Target, the bacterial cation transport regulator ChaB: MSYQSNRELPESVRDRLSETAQHFYRVAFNSAIQWYGEETKAHQIAWSAVRNQAVSLNSAIVEVL

Starting antibody Fv: VH: QVQLVQSGAEVKKPGSSVKVSCKASGGTLSNDPISWVRQAPGQGLEWMGWILPSEDLTNYAQKFQGRVIITADESSNTAYMELNSLKSEDTAVYYCAKHTGVYDEVTGTSTRKLITIWGQGTMVTVSS VL: DIVLTQTPLSLPVSLGDQASISCRSSQSVDPDNDFTDFHWYLQKPGQSPKLLIYKISNRFSGVPDRFSGSGSGTDFTLKISRVEAEDLGVYFCSQDVFFTSTTFGAGTKLELK

In silico complex, binder last:
């Protein structure tokens, strides 16, 4: 239920995020899945975490829609 | 019970750097985020960033991006915060703080991790 | 960034008074996304801060039942039904964004008149 490398992430995630953002996403997802045990929720939370990080870093992370 | 013990007070000149240590005992730093939070004299708490030691993953508050470096050494069970290009307004007590879940015995569940354990603080004085 | 605005910044009381401290967040705690949490900390003179209330209304272990937290959206309140001498100090509200950041309010100093 967890991702051990960026290559294991879904293509939809990998295509939208830089390597650094993918790493942040993956760790956030793995943390969320431990709490909720539900992949859809964990993906939602991981996306929210990445978007909040991008705003915090003044768009240092690759822009994603 | 986990305790966080920080390095001693420091007096620094403007333009220099400081590195504060935070050693855990009674538990490990492993999979829990460690935050650094500072408090200027008579002021409130200001979150600086965290590190997740097992992933060597950091996240810094925007105000400190480029000046702060947070690291951890799992083998010594110690986290570090380095603040560069010190100014007089960096005079503060610097806390390390560990995030943990809070277990609710009634529901049998734990919360998401939040700051629950604080170090004793390290006074850093920046004066010319 | 989230900004937490506490009012009042100083709250003079007599022992036995009811006290109420407010905190307003610039970012709503959104129950549908479940990625932000709101807490209260107490810092007694000369001590490190300590967790008091977590997830809006839950008292941390050892916190007396005269403390209660409430609120939703952007507005949160900490109440003390009868202030005791051990309650004096600075109260901070805090908001976490999951795996991103922690923010603190400026603090409310609860002090004797």
């Amino acid at each position: 239920m967890s991702y051990q490398s960026n290559r294991e992430l879904p293509e939809s995630v990998r295509d939208r995020l830089s390597e650094t953002a993918q790493h942040f996403y993956r760790v956030a997802f793995n943390s969320a899945i431990q709490w909720y045990g539900e992949e859809t929720k964990a993906h939602q939370i991981a996306w929210s975490a990445v978007r909040n990080q991008a705003v915090s870093l003044n768009s240092a992370i690759v822009e994603v829609l | 019970q986990v305790q966080l013990v920080q390095s001693g007070a420091e007096v620094k000149k403007p333009g220099s750097s400081v590195k504060v240590s935070c050693k855990a005992s009674g538990g490990t730093l492993s999979n829990d985020p460690i935050s650094w939070v500072r408090q200027a004299p008579g002021q409130g708490l200001e979150w600086m960033g965290w590190i997740l030691p097992s992933e060597d993953l950091t996240n810094y508050a925007q105000k400190f991006q480029g000046r702060v470096i947070i690291t951890a050494d799992e083998s010594s069970n110690t986290a570090y915060m380095e603040l560069n290009s010190l100014k007089s307004e960096d005079t503060a007590v610097y806390y390390c703080a560990k995030h943990t879940g809070v277990y609710d015995e009634v529901t049998g569940t734990s919360t998401r991790k939040l700051i629950t354990i604080w170090g004793q603080g390290t006074m850093v004085t920046v004066s010319s | 960034d989230i900004v937490l605005t506490q009012t009042p910044l100083s709250l003079p009381v007599s022992l036995g008074d009811q006290a109420s401290i407010s905190c307003r967040s610039s970012q709503s705690v959104d129950p549908d996304n479940d990625f932000t949490d709101f807490h209260w900390y107490l810092q007694k003179p000369g001590q490190s801060p300590k967790l008091l209330i977590y997830k809006i209304s839950n008292r941390f272990s050892g916190v007396p039942d005269r403390f209660s937290g409430s609120g939703s959206g952007t507005d949160f309140t900490l109440k003390i039904s009868r202030v005791e001498a051990e309650d004096l100090g600075v109260y901070f509200c805090s908001q976490d964004v999951f795996f991103t950041s922690t923010t603190f309010g400026a603090g409310t100093k609860l002090e004797l008149k």

The site lay on the target's helices and included aromatic F24, W35 and Y36, aliphatic V27, A28, A32, I45 and A49, and polar H23, S31 and N52. Antibody residues are marked HC (heavy chain) or LC (light chain) and numbered sequentially along each. All structures and binding changes here were model predictions, not observations. Each mutant was compared with the parent, the best design up to that point.

## HC R112L

The predicted effect of HC R112L on binding was a reduction. The substitution removed a positive charge from CDR-H3, but neither the mutant nor the starting design docked with confidence, so no contact explained the loss.

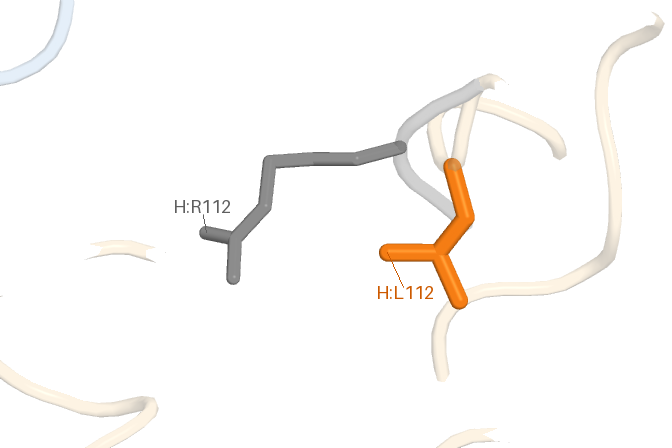
HC R112L, with the old binder overlaid on the new pose, the old side chain gray and the new orange; target residues, blue in close-ups, are too distant to appear. In every panel, a dashed line is a polar contact in that particular model; the text follows the consensus of the predictions, so the two can differ.

## HC E55N/LC D32G

Introduced into the parent, HC E55N/LC D32G produced a predicted loss in binding. Acidic side chains disappeared from CDR-H2 and CDR-L1. The pose remained uncertain, and the two effects could not be separated.

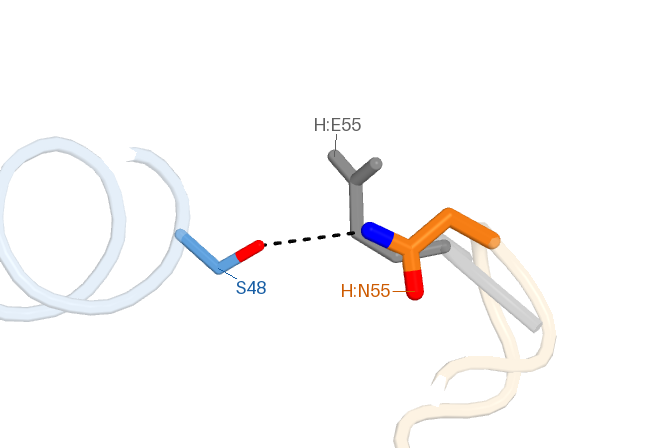
HC E55N and target S48, with the old binder overlaid on the new pose.

## HC K113I

Introducing HC K113I gave essentially no shift in predicted binding. A branched hydrophobe in place of this CDR-H3 lysine left the pose unresolved, and the starting design remained the parent.

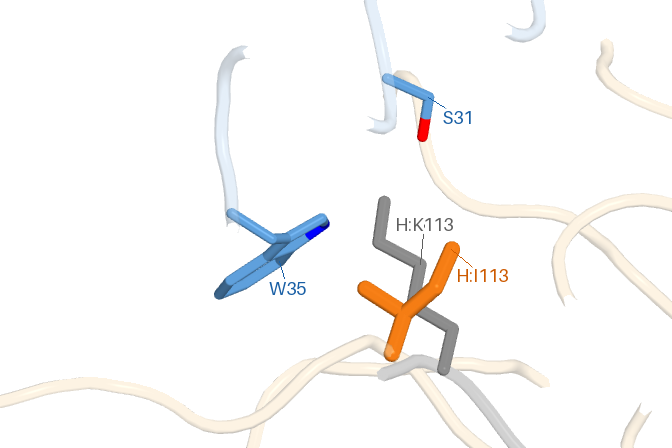
HC K113I with target S31 and W35.

## HC K113P

The computed effect of HC K113P on binding was an improvement. A credible pose emerged, with the proline against target W35. Since isoleucine had not helped, proline's ring and restricted backbone probably mattered more than removal of the charge. This mutant became the parent.

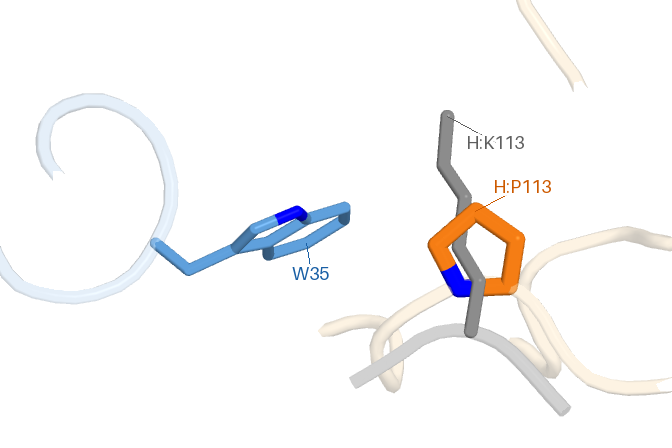
HC K113P with target W35.

## HC E55D/LC F99Y

In the new parent, HC E55D/LC F99Y produced a large loss in predicted binding. HC E55 had lain against target V27, and LC F99, in CDR-L3, against target F24, V27 and A28. The mutant had no reliable pose. Either the shorter acid or a hydroxyl entering a nonpolar patch could have been responsible.

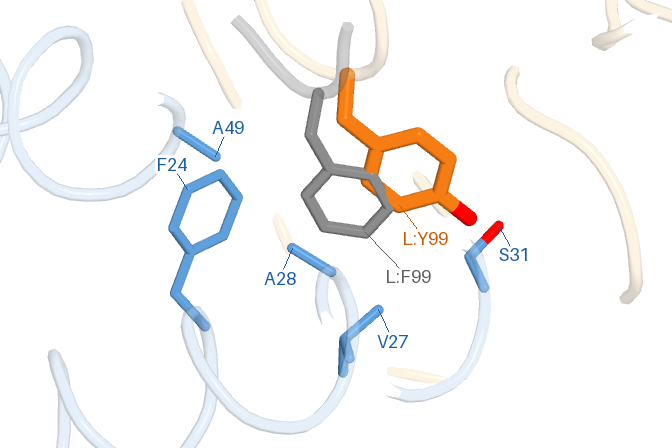
LC F99Y with target F24, V27, A28, S31 and A49.

## HC L52I/R112P

Introducing HC L52I/R112P gave a large improvement in predicted binding. HC 52, in CDR-H2, only grazed target V27 as either residue. Proline at HC 112 kept the arginine's contact with target W35 but gave up its hydrogen bond to target Y36. That tyrosine also lost its contacts with LC D34 and instead met LC F35 and F98.

A stiffer CDR-H3 and better aromatic packing may have outweighed the lost hydrogen bonds, though this mutant could not apportion the credit. Both substitutions were carried forward.

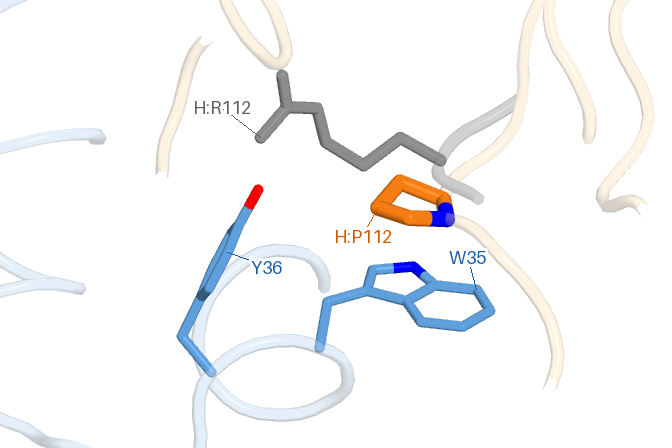
HC R112P with target W35 and Y36.

## HC L57D

The predicted effect of HC L57D on binding was a sharp reduction. The CDR-H2 leucine had covered target F24 and V27, and the mutant could not be placed with confidence. A carboxylate is costly to bury and probably suited this nonpolar surface poorly.

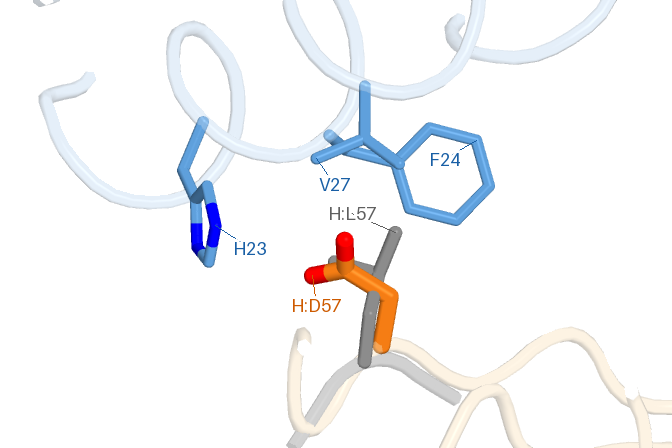
HC L57D with target H23, F24 and V27, the mutant overlaid on the earlier design's pose.

## LC F99K

Introduced into the parent, LC F99K produced a large predicted loss in binding. The phenylalanine had spanned target F24, V27, A28 and S31, whereas lysine left no dependable pose. These residues offered no countercharge, which likely made lysine a poor replacement for the flat ring.

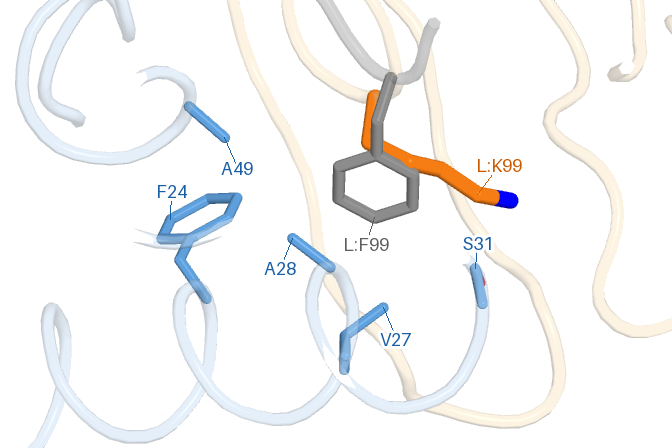
LC F99K with target F24, V27, A28, S31 and A49.

## LC F98T

Introducing LC F98T gave a steep decline in computed binding. This CDR-L3 phenylalanine had touched target S31, A32, W35, Y36 and I45, and the pose became uncertain without it. Threonine was presumably too small and polar to fill that space.

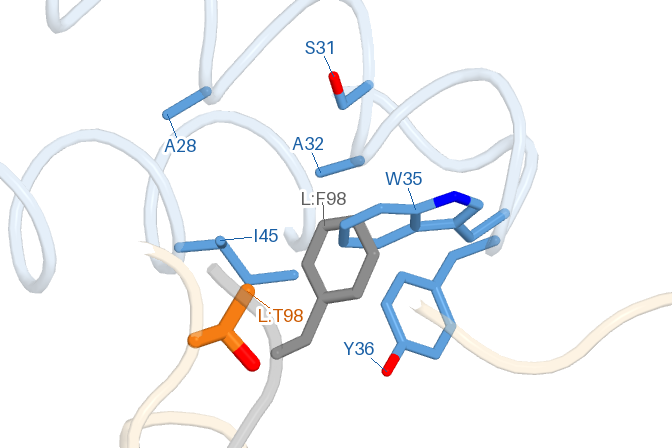
LC F98T with target A28, S31, A32, W35, Y36 and I45.

## HC E55R/L57F

The modelled effect of HC E55R/L57F on binding was a large reduction. In the parent, HC E55 hydrogen-bonded to target H23 and touched V27, while HC L57 rested on target F24 and V27. No convincing pose survived. Charge reversal, the bulkier ring or both may have disrupted the fit.

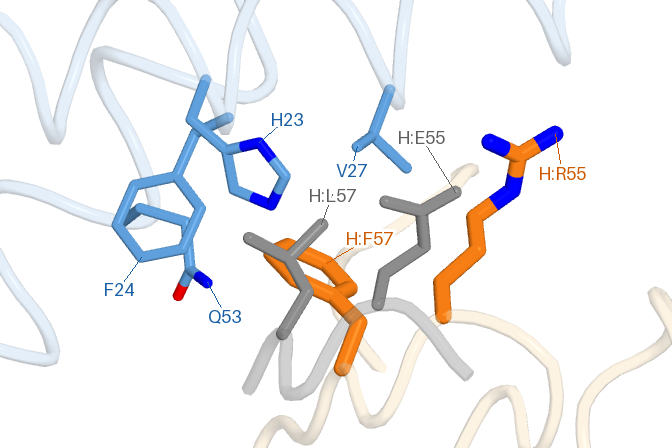
HC E55R/L57F with target H23, F24, V27 and Q53.

## LC F98I

In the parent, LC F98I produced a large loss in predicted binding. Isoleucine still reached target W35 and I45, but not S31, A32 or Y36. Contacts shifted elsewhere too: HC W50 replaced HC N59 on target F24, and HC S110 left target W35. Hydrophobicity alone was apparently insufficient at LC 98.

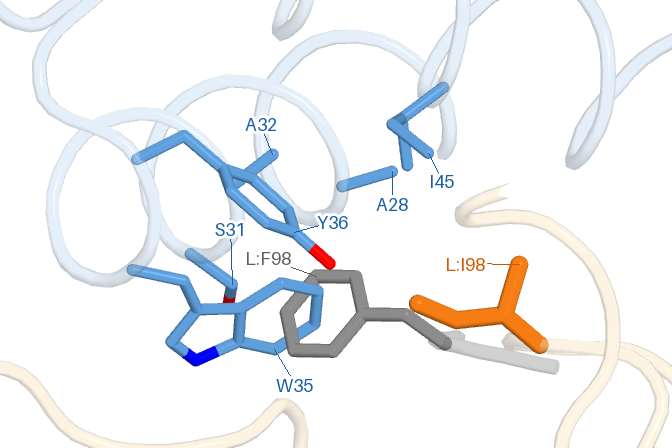
LC F98I with target A28, S31, A32, W35, Y36 and I45.

## HC L57M

Introducing HC L57M gave a decline in predicted binding. Methionine kept target F24 and V27 and added H23, and HC P112 reached target Y36. However, HC N59 lost target F24 and LC F35 lost target Y36. The contacts gave no clear explanation, though the more flexible side chain may have fitted less snugly than leucine.

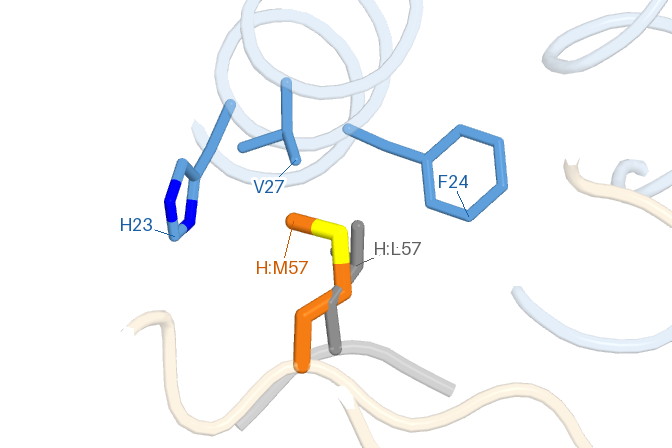
HC L57M with target H23, F24 and V27.

## HC G101P

The predicted effect of HC G101P on binding was an improvement. The CDR-H3 glycine had made no stable target contact, whereas proline packed against target W35. LC D34 regained its packing and backbone hydrogen bond with target Y36, while LC F35 moved off that residue. Proline plausibly both added nonpolar surface and steadied the loop. This mutant became the parent.

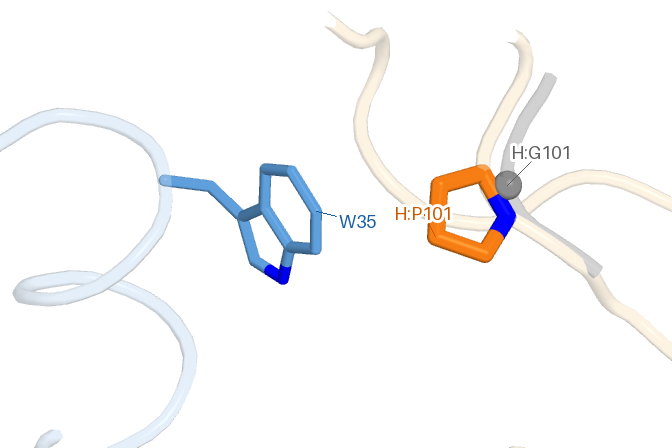
HC G101P with target W35.

## LC F98L

Introduced into this parent, LC F98L produced a large loss in computed binding. Like isoleucine, leucine retained only target W35 and I45. HC P101 and S110 also lost target W35, although LC F99 gained it. The broad aromatic ring seemed necessary both to fill its own space and to keep CDR-H3 seated.

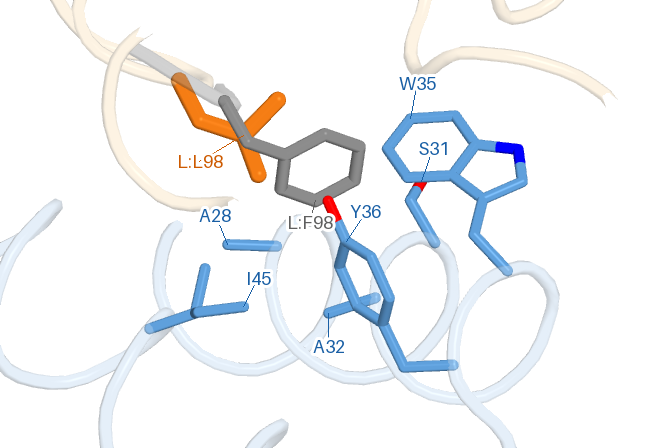
LC F98L with target A28, S31, A32, W35, Y36 and I45.

## HC P113M

Introducing HC P113M gave a decline in predicted binding. The proline had touched target W35, but methionine held no lasting contact, and LC D34 lost its hold on target Y36. Together with the isoleucine result, this suggested that the position favored proline's shape over general hydrophobicity.

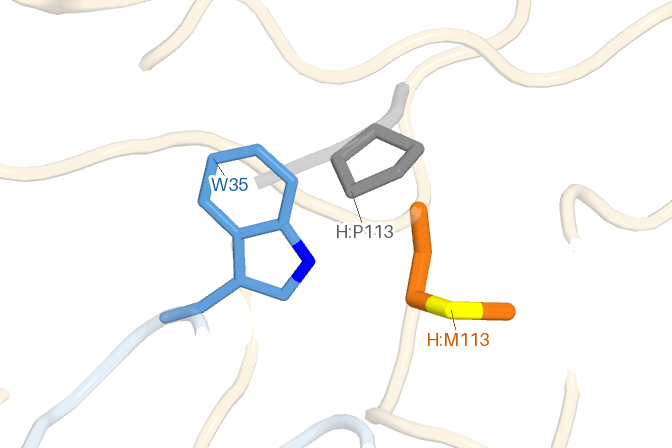
HC P113M with target W35.

## LC F98K

The computed effect of LC F98K on binding was a large reduction. The ring's contacts with target S31, A32, W35, Y36 and I45 gave way to an uncertain pose. Lysine lacked the aromatic face and probably brought charge into a mostly nonpolar space.

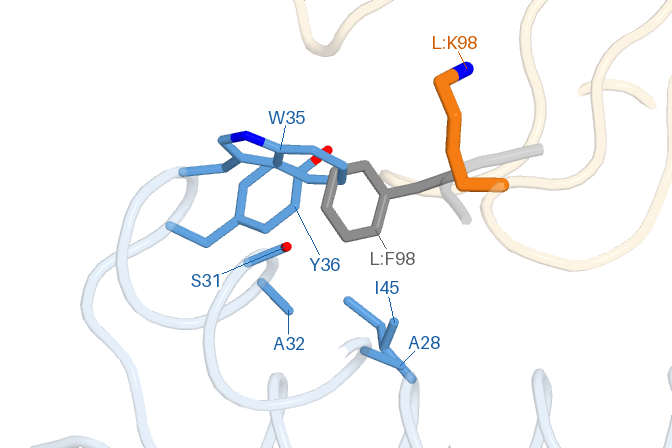
LC F98K with target A28, S31, A32, W35, Y36 and I45.

## HC P112R

In the parent, the reversion HC P112R produced a predicted loss in binding. Proline had packed against target W35 and Y36. Arginine kept W35 and hydrogen-bonded to Y36, apparently without making up for proline's rigidity and packing. This single substitution supported a contribution from proline to the earlier HC L52I/R112P gain.

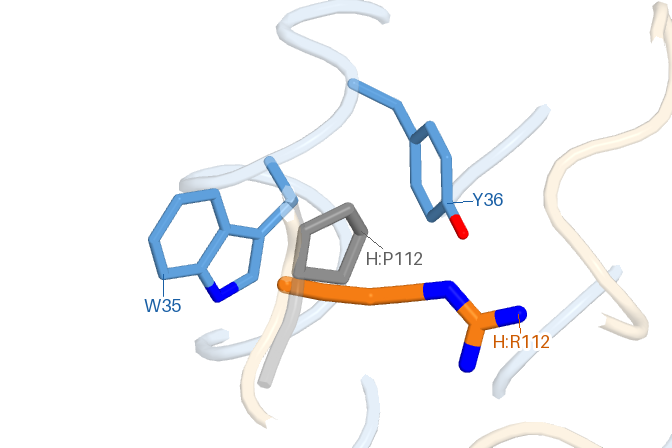
HC P112R with target W35 and Y36.

## The resulting design

The best design carried HC L52I/G101P/R112P/K113P and an unchanged LC. Its predicted binding was far better than that of the start, with moderate confidence in the interface.

Final sequence: VH: QVQLVQSGAEVKKPGSSVKVSCKASGGTLSNDPISWVRQAPGQGLEWMGWIIPSEDLTNYAQKFQGRVIITADESSNTAYMELNSLKSEDTAVYYCAKHTPVYDEVTGTSTPPLITIWGQGTMVTVSS VL: DIVLTQTPLSLPVSLGDQASISCRSSQSVDPDNDFTDFHWYLQKPGQSPKLLIYKISNRFSGVPDRFSGSGSGTDFTLKISRVEAEDLGVYFCSQDVFFTSTTFGAGTKLELK

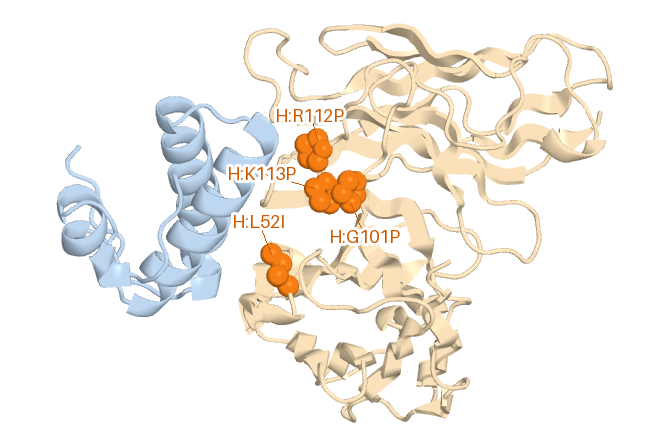
The whole final complex, with the target pale blue, the binder pale orange and side chains that differ from the start as orange spheres.

## What the predictions favored

The predictions favored ring-shaped side chains against the target's helical face. LC F98 filled the space bounded by target S31, A32, W35, Y36 and I45, and aliphatic, polar and charged replacements all fared far worse. LC F99 covered the neighboring patch around target F24, V27 and A28, where lysine was strongly disfavored. In CDR-H3, prolines at HC 101, 112 and 113 all met target W35, probably supplying rigidity as well as packing.

In CDR-H2, leucine at HC 57 suited target F24 and V27 better than methionine or aspartate. HC E55 hydrogen-bonded to target H23, but it was only ever changed alongside another residue, as was HC L52, so their individual preferences remained open. The changes to avoid were charges on the nonpolar patches, loss of the CDR-L3 phenylalanines and flexible replacements for the prolines, even when these offered a hydrogen bond.